# Fitting a small helical binder to ribosome-binding factor A

How do you cover a surface where oily side chains, exposed backbone and charged groups lie side by side? Nonpolar atoms gain from being buried, but a polar group that gives up its water needs a partner in return. That is the problem at this site on ribosome-binding factor A from Candidatus Marinimicrobia, where a stretch of sheet is flanked by helices rich in charge.

Here is the target sequence: MQQNKRQRQIASEIKHKLGEYFIREGKTLTGDSLVSVARVEMSPDLQYANIYISIYPDTDEGEGIFEKIRENIKQIRMFVARNIRLRLAPEIRIFKDESMEYADRINKILRDLGE

And here is our starting design, a 90-residue minibinder: QRKKLIKALKKILKKTFIEAIKKEEEEDDEEIEEILSKILKKFEKIFKKPKSIKELKRAGLEFFHFVFKSILDEDQLEKFLKEVKKVLKQ

A model of the two together, with the target as the first chain:
Amino acid sequence: MQQNKRQRQIASEIKHKLGEYFIREGKTLTGDSLVSVARVEMSPDLQYANIYISIYPDTDEGEGIFEKIRENIKQIRMFVARNIRLRLAPEIRIFKDESMEYADRINKILRDLGE
Amino acid sequence: QRKKLIKALKKILKKTFIEAIKKEEEEDDEEIEEILSKILKKFEKIFKKPKSIKELKRAGLEFFHFVFKSILDEDQLEKFLKEVKKVLKQ
Repeated sequence: MQQNKRQRQIASEIKHKLGEYFIREGKTLTGDSLVSVARVEMSPDLQYANIYISIYPDTDEGEGIFEKIRENIKQIRMFVARNIRLRLAPEIRIFKDESMEYADRINKILRDLGE
Repeated sequence: QRKKLIKALKKILKKTFIEAIKKEEEEDDEEIEEILSKILKKFEKIFKKPKSIKELKRAGLEFFHFVFKSILDEDQLEKFLKEVKKVLKQ
């Protein structure tokens, strides 16, 4: 389903704000790993947000961090409600980003460097 | 040298992060510095682990892609990664 302009604007705002949130919540929630928001998908009525997260480095400890983030979904929804300019906060769903696009991009750069 | 490379990567990280956050979020300097401080702590921990220059270059690209993917749009990210590539060439 293609997202309209309003959906894209809200998705981008959530992506940026949650990205900062995961940095600020630091060691308690993310340990020594870095957590980023890879993409956000809004429903057309803006009632749902599917949030895809990545954890770096990609290790077995990252699986534990992913589950910890999902256990804290209420805190994350409260943060979104406070920081995103919507009349009603969306329901949120947290998924792991399984995309390998970053790896392909990085491998290409390293090949160009003779690595 | 490993030390020179890490210093250059840290410099470009700080510059890019400050510029991106000020444009997008209009946050004050104190909030920007708080977030940057936490990113730099993670940078230092991650960059202690690589044993070779090749491993350091990969770690740097992965870290920067990961940090800036949520902050920069695709055109900005591609441009930034080209700058990182230039730093890694030396």

All structures and binding effects here are computed predictions, and none should be taken as an experimental finding.

At the outset, binder helix 2 runs past target I23 and R24 toward the loop around target D32. Helix 3 lies across the target's strands at L34 and Y56 and, together with helix 4, meets the target helix spanning Y102 to L113. Each variant is made from the best design so far and compared with it, and its swaps stay only if it does better.

## The sheet and its flanking helices

We begin with F66W, in helix 3. One would expect this variant to bind about as tightly as the starting design. Phenylalanine lies against target L34, S36, S54, I55 and Y56. Tryptophan leaves the S54 to Y56 stretch, reaches target I23 and V35, and hydrogen bonds to the V35 backbone, while binder K42 loses its bond to target T30. The gains and losses may simply cancel, and F66 stays.

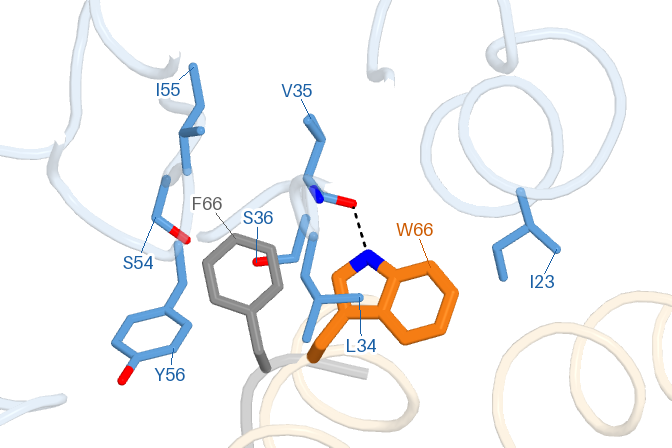
F66W among target I23, L34, V35, S36 and Y56, with the old side chain in gray, the new one in orange and target residues in blue. In every panel, a dashed line is a polar contact in that particular model; the discussion ignores those that don't recur across predictions.

The I39V variant, in helix 2, is predicted to bind about as well as the starting design. Isoleucine rests on target I23, whereas valine, a carbon shorter, only grazes it. Binder I21 meanwhile meets target E20, which may make up for a small loss.

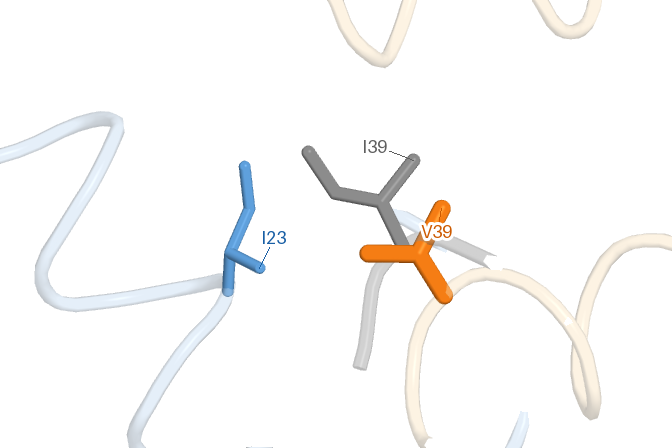
I39V beside target I23.

Now take L77R/L81F, in helix 4. Our calculations indicate that the pair is roughly neutral toward complex formation. Binder L77 hardly reaches target R105, and arginine here brings a positive charge near both R105 and target K15. At position 81, phenylalanine keeps leucine's contact with R105 and adds target I109. Extra packing could be offsetting repulsion, though we cannot separate the two.

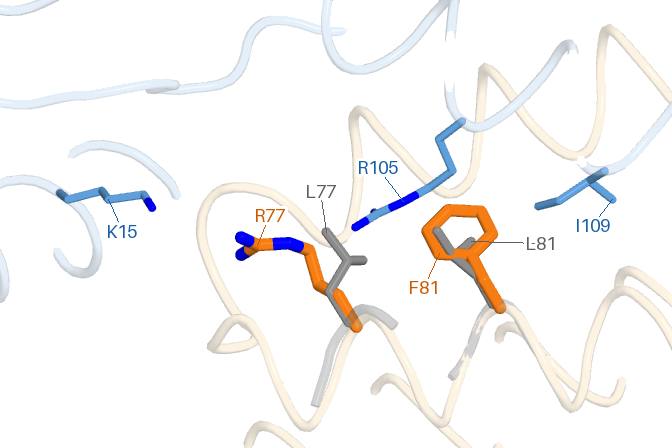
L77R/L81F with target K15, R105 and I109.

Once V67D is introduced into helix 3, the predicted interaction weakens greatly. Valine sits against target L34, one nonpolar side chain on another. The aspartate variant cannot be placed reliably on the target, so we have no new contacts to inspect. A likely explanation is the cost of taking a carboxylate out of water beside a leucine.

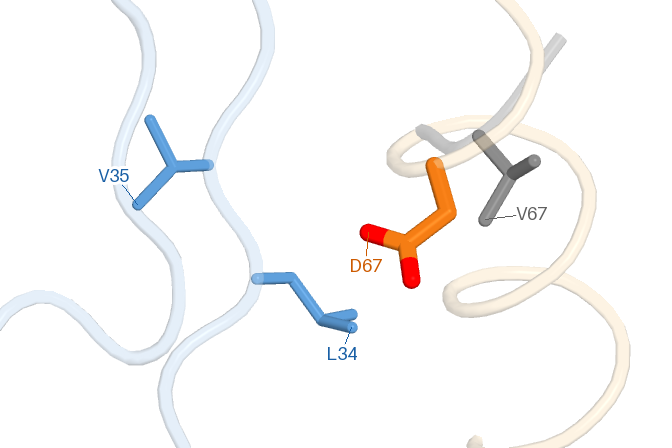
V67D with target L34 and V35.

Next comes E62M, also in helix 3. One would expect this variant to bind more tightly than the starting design. Glutamate hydrogen bonds to target Y56 and lies against Y56 and target I106. Methionine gives up the bond, keeps both neighbors and adds target Y102. These aromatic and aliphatic surroundings plausibly suit a flexible, uncharged chain better. Elsewhere, binder H65 gains contact with target R105, and binder V67 parts from target L34. We carry E62M forward.

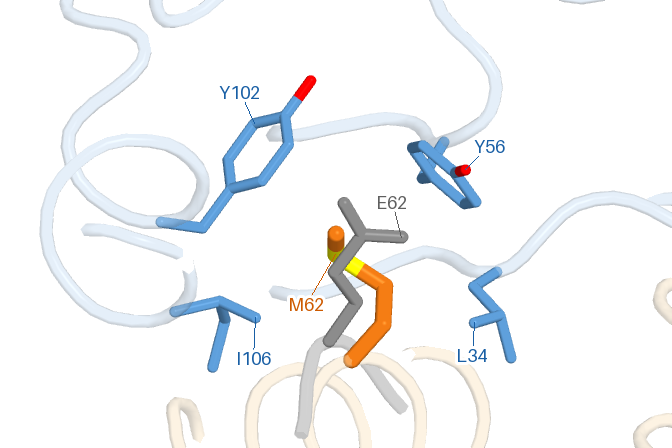
E62M among target L34, Y56, Y102 and I106.

## The target loop and the central face

The I35M/K42R variant, with both swaps in helix 2, is predicted to bind more tightly than the best design so far. Methionine retains isoleucine's contacts with target I23 and R24 and extends to E20. Arginine, like lysine, hydrogen bonds to target T30 and the backbone of G31 and S33, but it no longer leans on target L34. Methionine's reach may help, as may arginine's broad array of hydrogen bond donors, but neither can claim the credit alone. Both swaps join E62M.

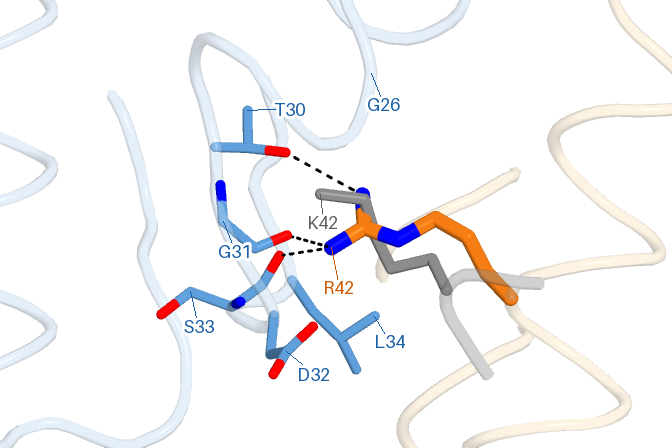
K42R beside target T30, G31, D32, S33 and L34.

What about R42K/L61V? Our calculations indicate that it strongly disfavors complex formation. Lysine keeps the hydrogen bonds around the loop and regains target L34. In helix 3, valine still meets target I106, I109 and L110, as leucine does, so these contacts alone do not explain the drop. Farther along, binder M62 loses target Y102 and binder S70 loses a hydrogen bond to the backbone of target V37. Perhaps the shorter, branched valine changes how helix 3 sits, but its effect is not isolated.

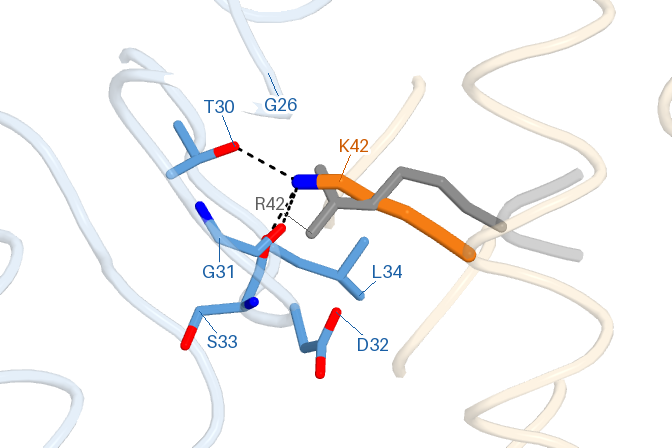
R42K beside target T30, G31, D32, S33 and L34.

With E24H/F66Y in place, the modelled interaction weakens sharply. Binder position 24, in a loop, touches target H16 before and after. Tyrosine at 66 keeps most of phenylalanine's neighbors, loses target V35 and gains hydrogen bonds to target S54 and, through its backbone, S36. Binder M62 again loses target Y102. Burying a hydroxyl may cost more than the new bonds repay, although the histidine could also be responsible.

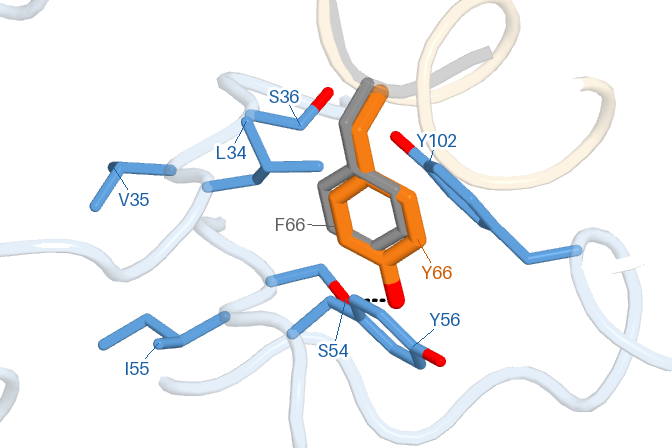
F66Y against target L34, S36, S54, Y56 and Y102.

## Helix 4 and the rim of the site

We turn to L81V. One would expect this variant to bind far more weakly than the best design so far. Leucine lies along target R105, while valine loses that contact and only brushes target I109. Binder H65 also comes away from R105, and binder K69 from target S36. Arginine has a hydrocarbon stem that makes a useful packing surface, and valine seems too short to reach it.

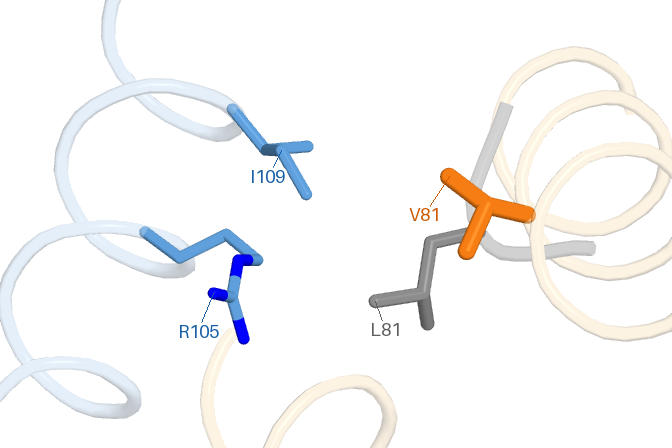
L81V with target R105 and I109.

The L72Q variant, in the loop before helix 4, has about the same predicted affinity as the best design so far. Either side chain only skims target K15, and contacts elsewhere are both gained and lost. A position so loosely engaged can probably keep a polar group in water. The swap is not kept.

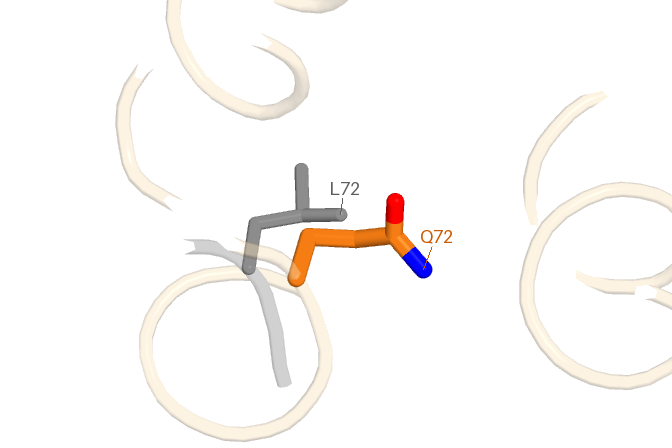
L72Q, with no target residue near enough to be drawn.

For S70Q/L88V, our calculations indicate that complex formation is much less favorable. Serine, in helix 3, hydrogen bonds to the backbone of target V37. Glutamine keeps that bond, adds another to the backbone of target V35 and presses on target G19 and S36. In helix 4, valine loses leucine's hold on target L113. The whole binder shifts, and its M35 leaves target I23. Added bulk at one position, lost reach at the other, or both could be unseating it.

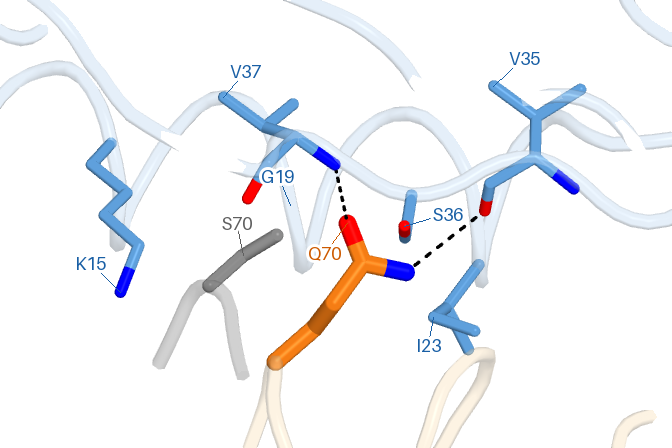
S70Q among target G19, V35, S36 and V37.

Once E27L is introduced, the predicted interaction persists essentially unaltered. This loop glutamate forms a salt bridge with target K17 but also sits near the negative charge of target E20. Leucine has neither interaction and makes only glancing contact with target R24. Removing an attraction and a repulsion together may leave little net change.

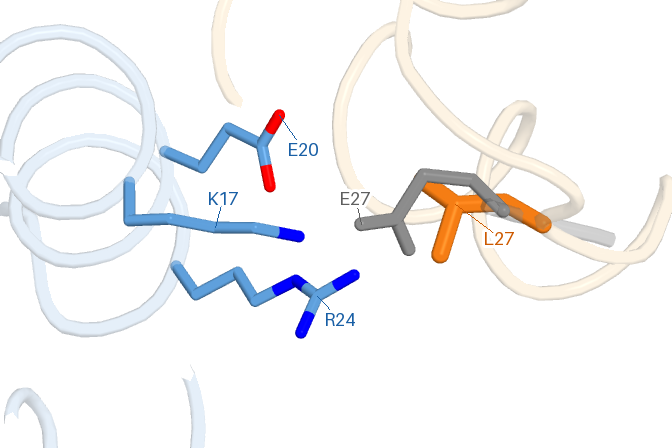
E27L near target K17, E20 and R24.

Consider H65Y, in helix 3. One would expect it to bind about as tightly as the best design so far. Histidine touches target Y102 and R105, and tyrosine keeps only Y102. Either ring appears to serve against that aromatic neighbor, and H65 stays.

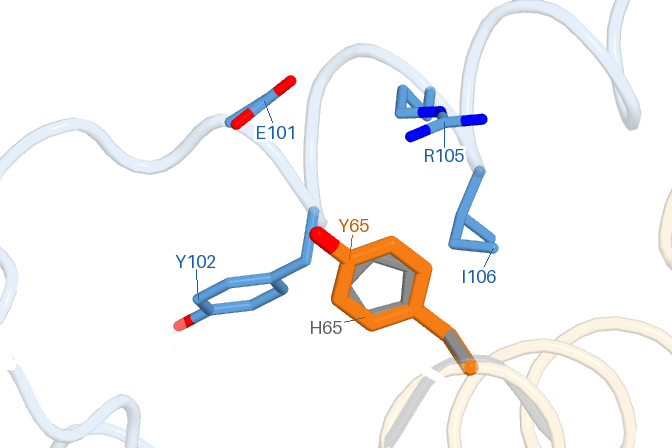
H65Y with target E101, Y102, R105 and I106.

The E24V/L81Q variant is computed to bind far less tightly than the best design so far. Valine still touches target H16 and glutamine still lies along target R105, so the immediate partners tell us little. Elsewhere, binder R42 loses its bonds to the target loop's backbone, and binder E25 approaches the like charge of target E20. A polar amide may be a poor substitute for leucine at 81, which would fit a need for both length and nonpolar character there, but E24V may share the blame.

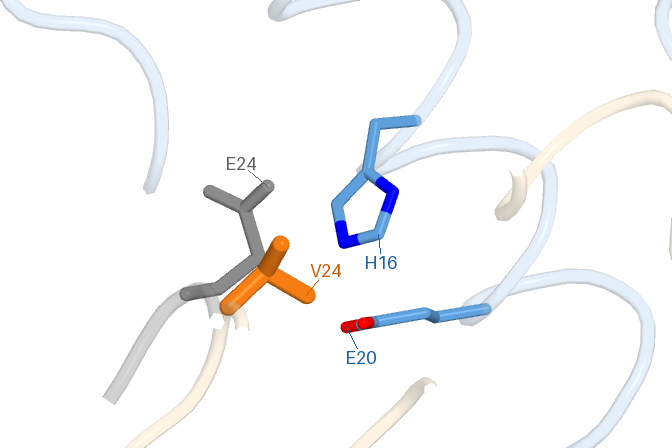
E24V near target H16 and E20.

## Helix 3 and the loop that follows it

Our calculations indicate that K69E/S70V strongly disfavors complex formation. Binder K69 lies against target S36 and A38, bonds through its backbone to target K15, and forms a salt bridge with target E101, despite the nearby positive charge of target R105. Glutamate trades all this for a salt bridge with K15 and a hydrogen bond to target Y102. Valine at 70 meets target G19 and I23 but has no hydroxyl to offer the backbone of target V37. The new contacts apparently fail to replace the old, though we cannot say which swap costs more.

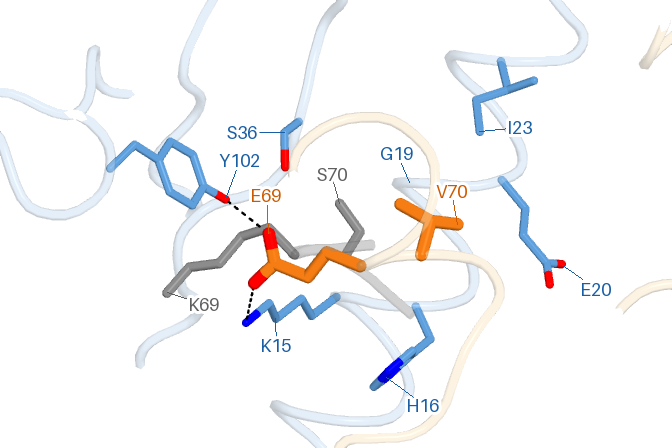
K69E/S70V among target K15, G19, I23, S36 and Y102.

Once F66W/K69A is introduced, the predicted interaction becomes much weaker. Of phenylalanine's broad footprint, tryptophan retains only target L34 and S36. Alanine gives up lysine's packing and salt bridge and scarcely reaches target K15. F66W alone is about neutral in the starting design, which casts suspicion on K69A. However, the surrounding sequence now differs and the tryptophan sits differently, so either swap may contribute.

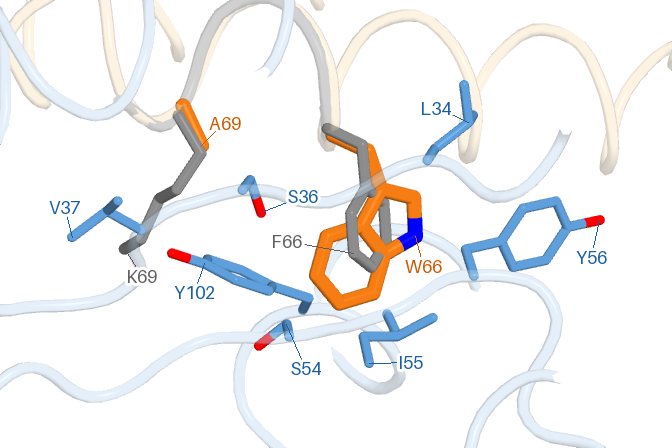
F66W/K69A with target L34, S36, S54, Y56 and Y102.

Now take L56V/L72V. One would expect this variant to bind more tightly than the best design so far. Binder position 56, in helix 3, has no lasting contact with the target as either leucine or valine, and position 72 only grazes target K15 in both forms. Elsewhere, binder F17 and I21 lose touch with target I23 and E20, respectively. The contacts do not explain the gain, which might arise within the binder's own fold. Both swaps are kept.

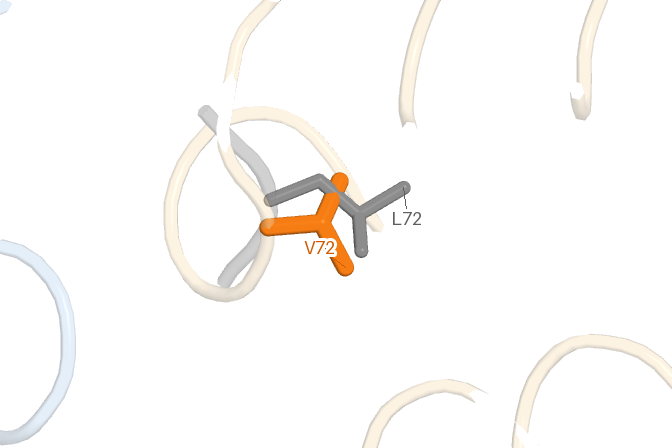
L72V, with no target residue near enough to be drawn.

## The whole interface

The best design overall carries I35M/K42R/L56V/E62M/L72V. It is predicted to bind far better than the starting design, and its interface is modelled with confidence.

Here is its sequence: QRKKLIKALKKILKKTFIEAIKKEEEEDDEEIEEMLSKILKRFEKIFKKPKSIKEVKRAGLMFFHFVFKSIVDEDQLEKFLKEVKKVLKQ

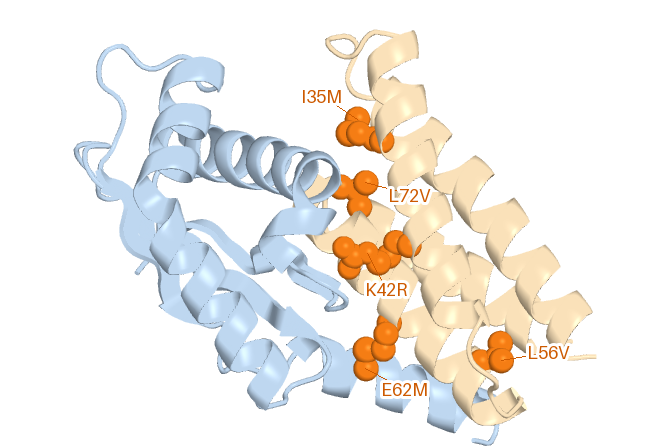
The final complex, with the target in pale blue, the binder in pale orange and the side chains that differ from the start as orange spheres.

So what does this target want from a binder? The predictions favor a nonpolar center on helix 3, with phenylalanine at 66 spread across the sheet, methionine at 62 among target Y56, Y102 and I106, and leucine at 61 against the neighboring target helix. Of these, only the benefit of methionine is shown by a single swap. On helix 4, they favor nonpolar side chains long enough to reach, with binder L81 on target R105 and, less certainly, binder L88 on target L113.

Around that center, the favored design has methionine at 35 on target I23 and its neighbors, arginine at 42 donating hydrogen bonds to the target loop, lysine at 69 lying across the strand, and a small serine at 70 bonded to target backbone. These preferences, like the valines at 56 and 72, rest on paired swaps. Binder positions 27, 39 and 65 appear more forgiving.

The predictions argue against aspartate at 67 and against shortening L81. They also suggest caution over trimming binder positions 61, 69 or 88, reversing the charge at 69, enlarging 70 or adding a hydroxyl at 66. An extra hydrogen bond is no guarantee of a predicted gain here, so look at what happens to the packing around it.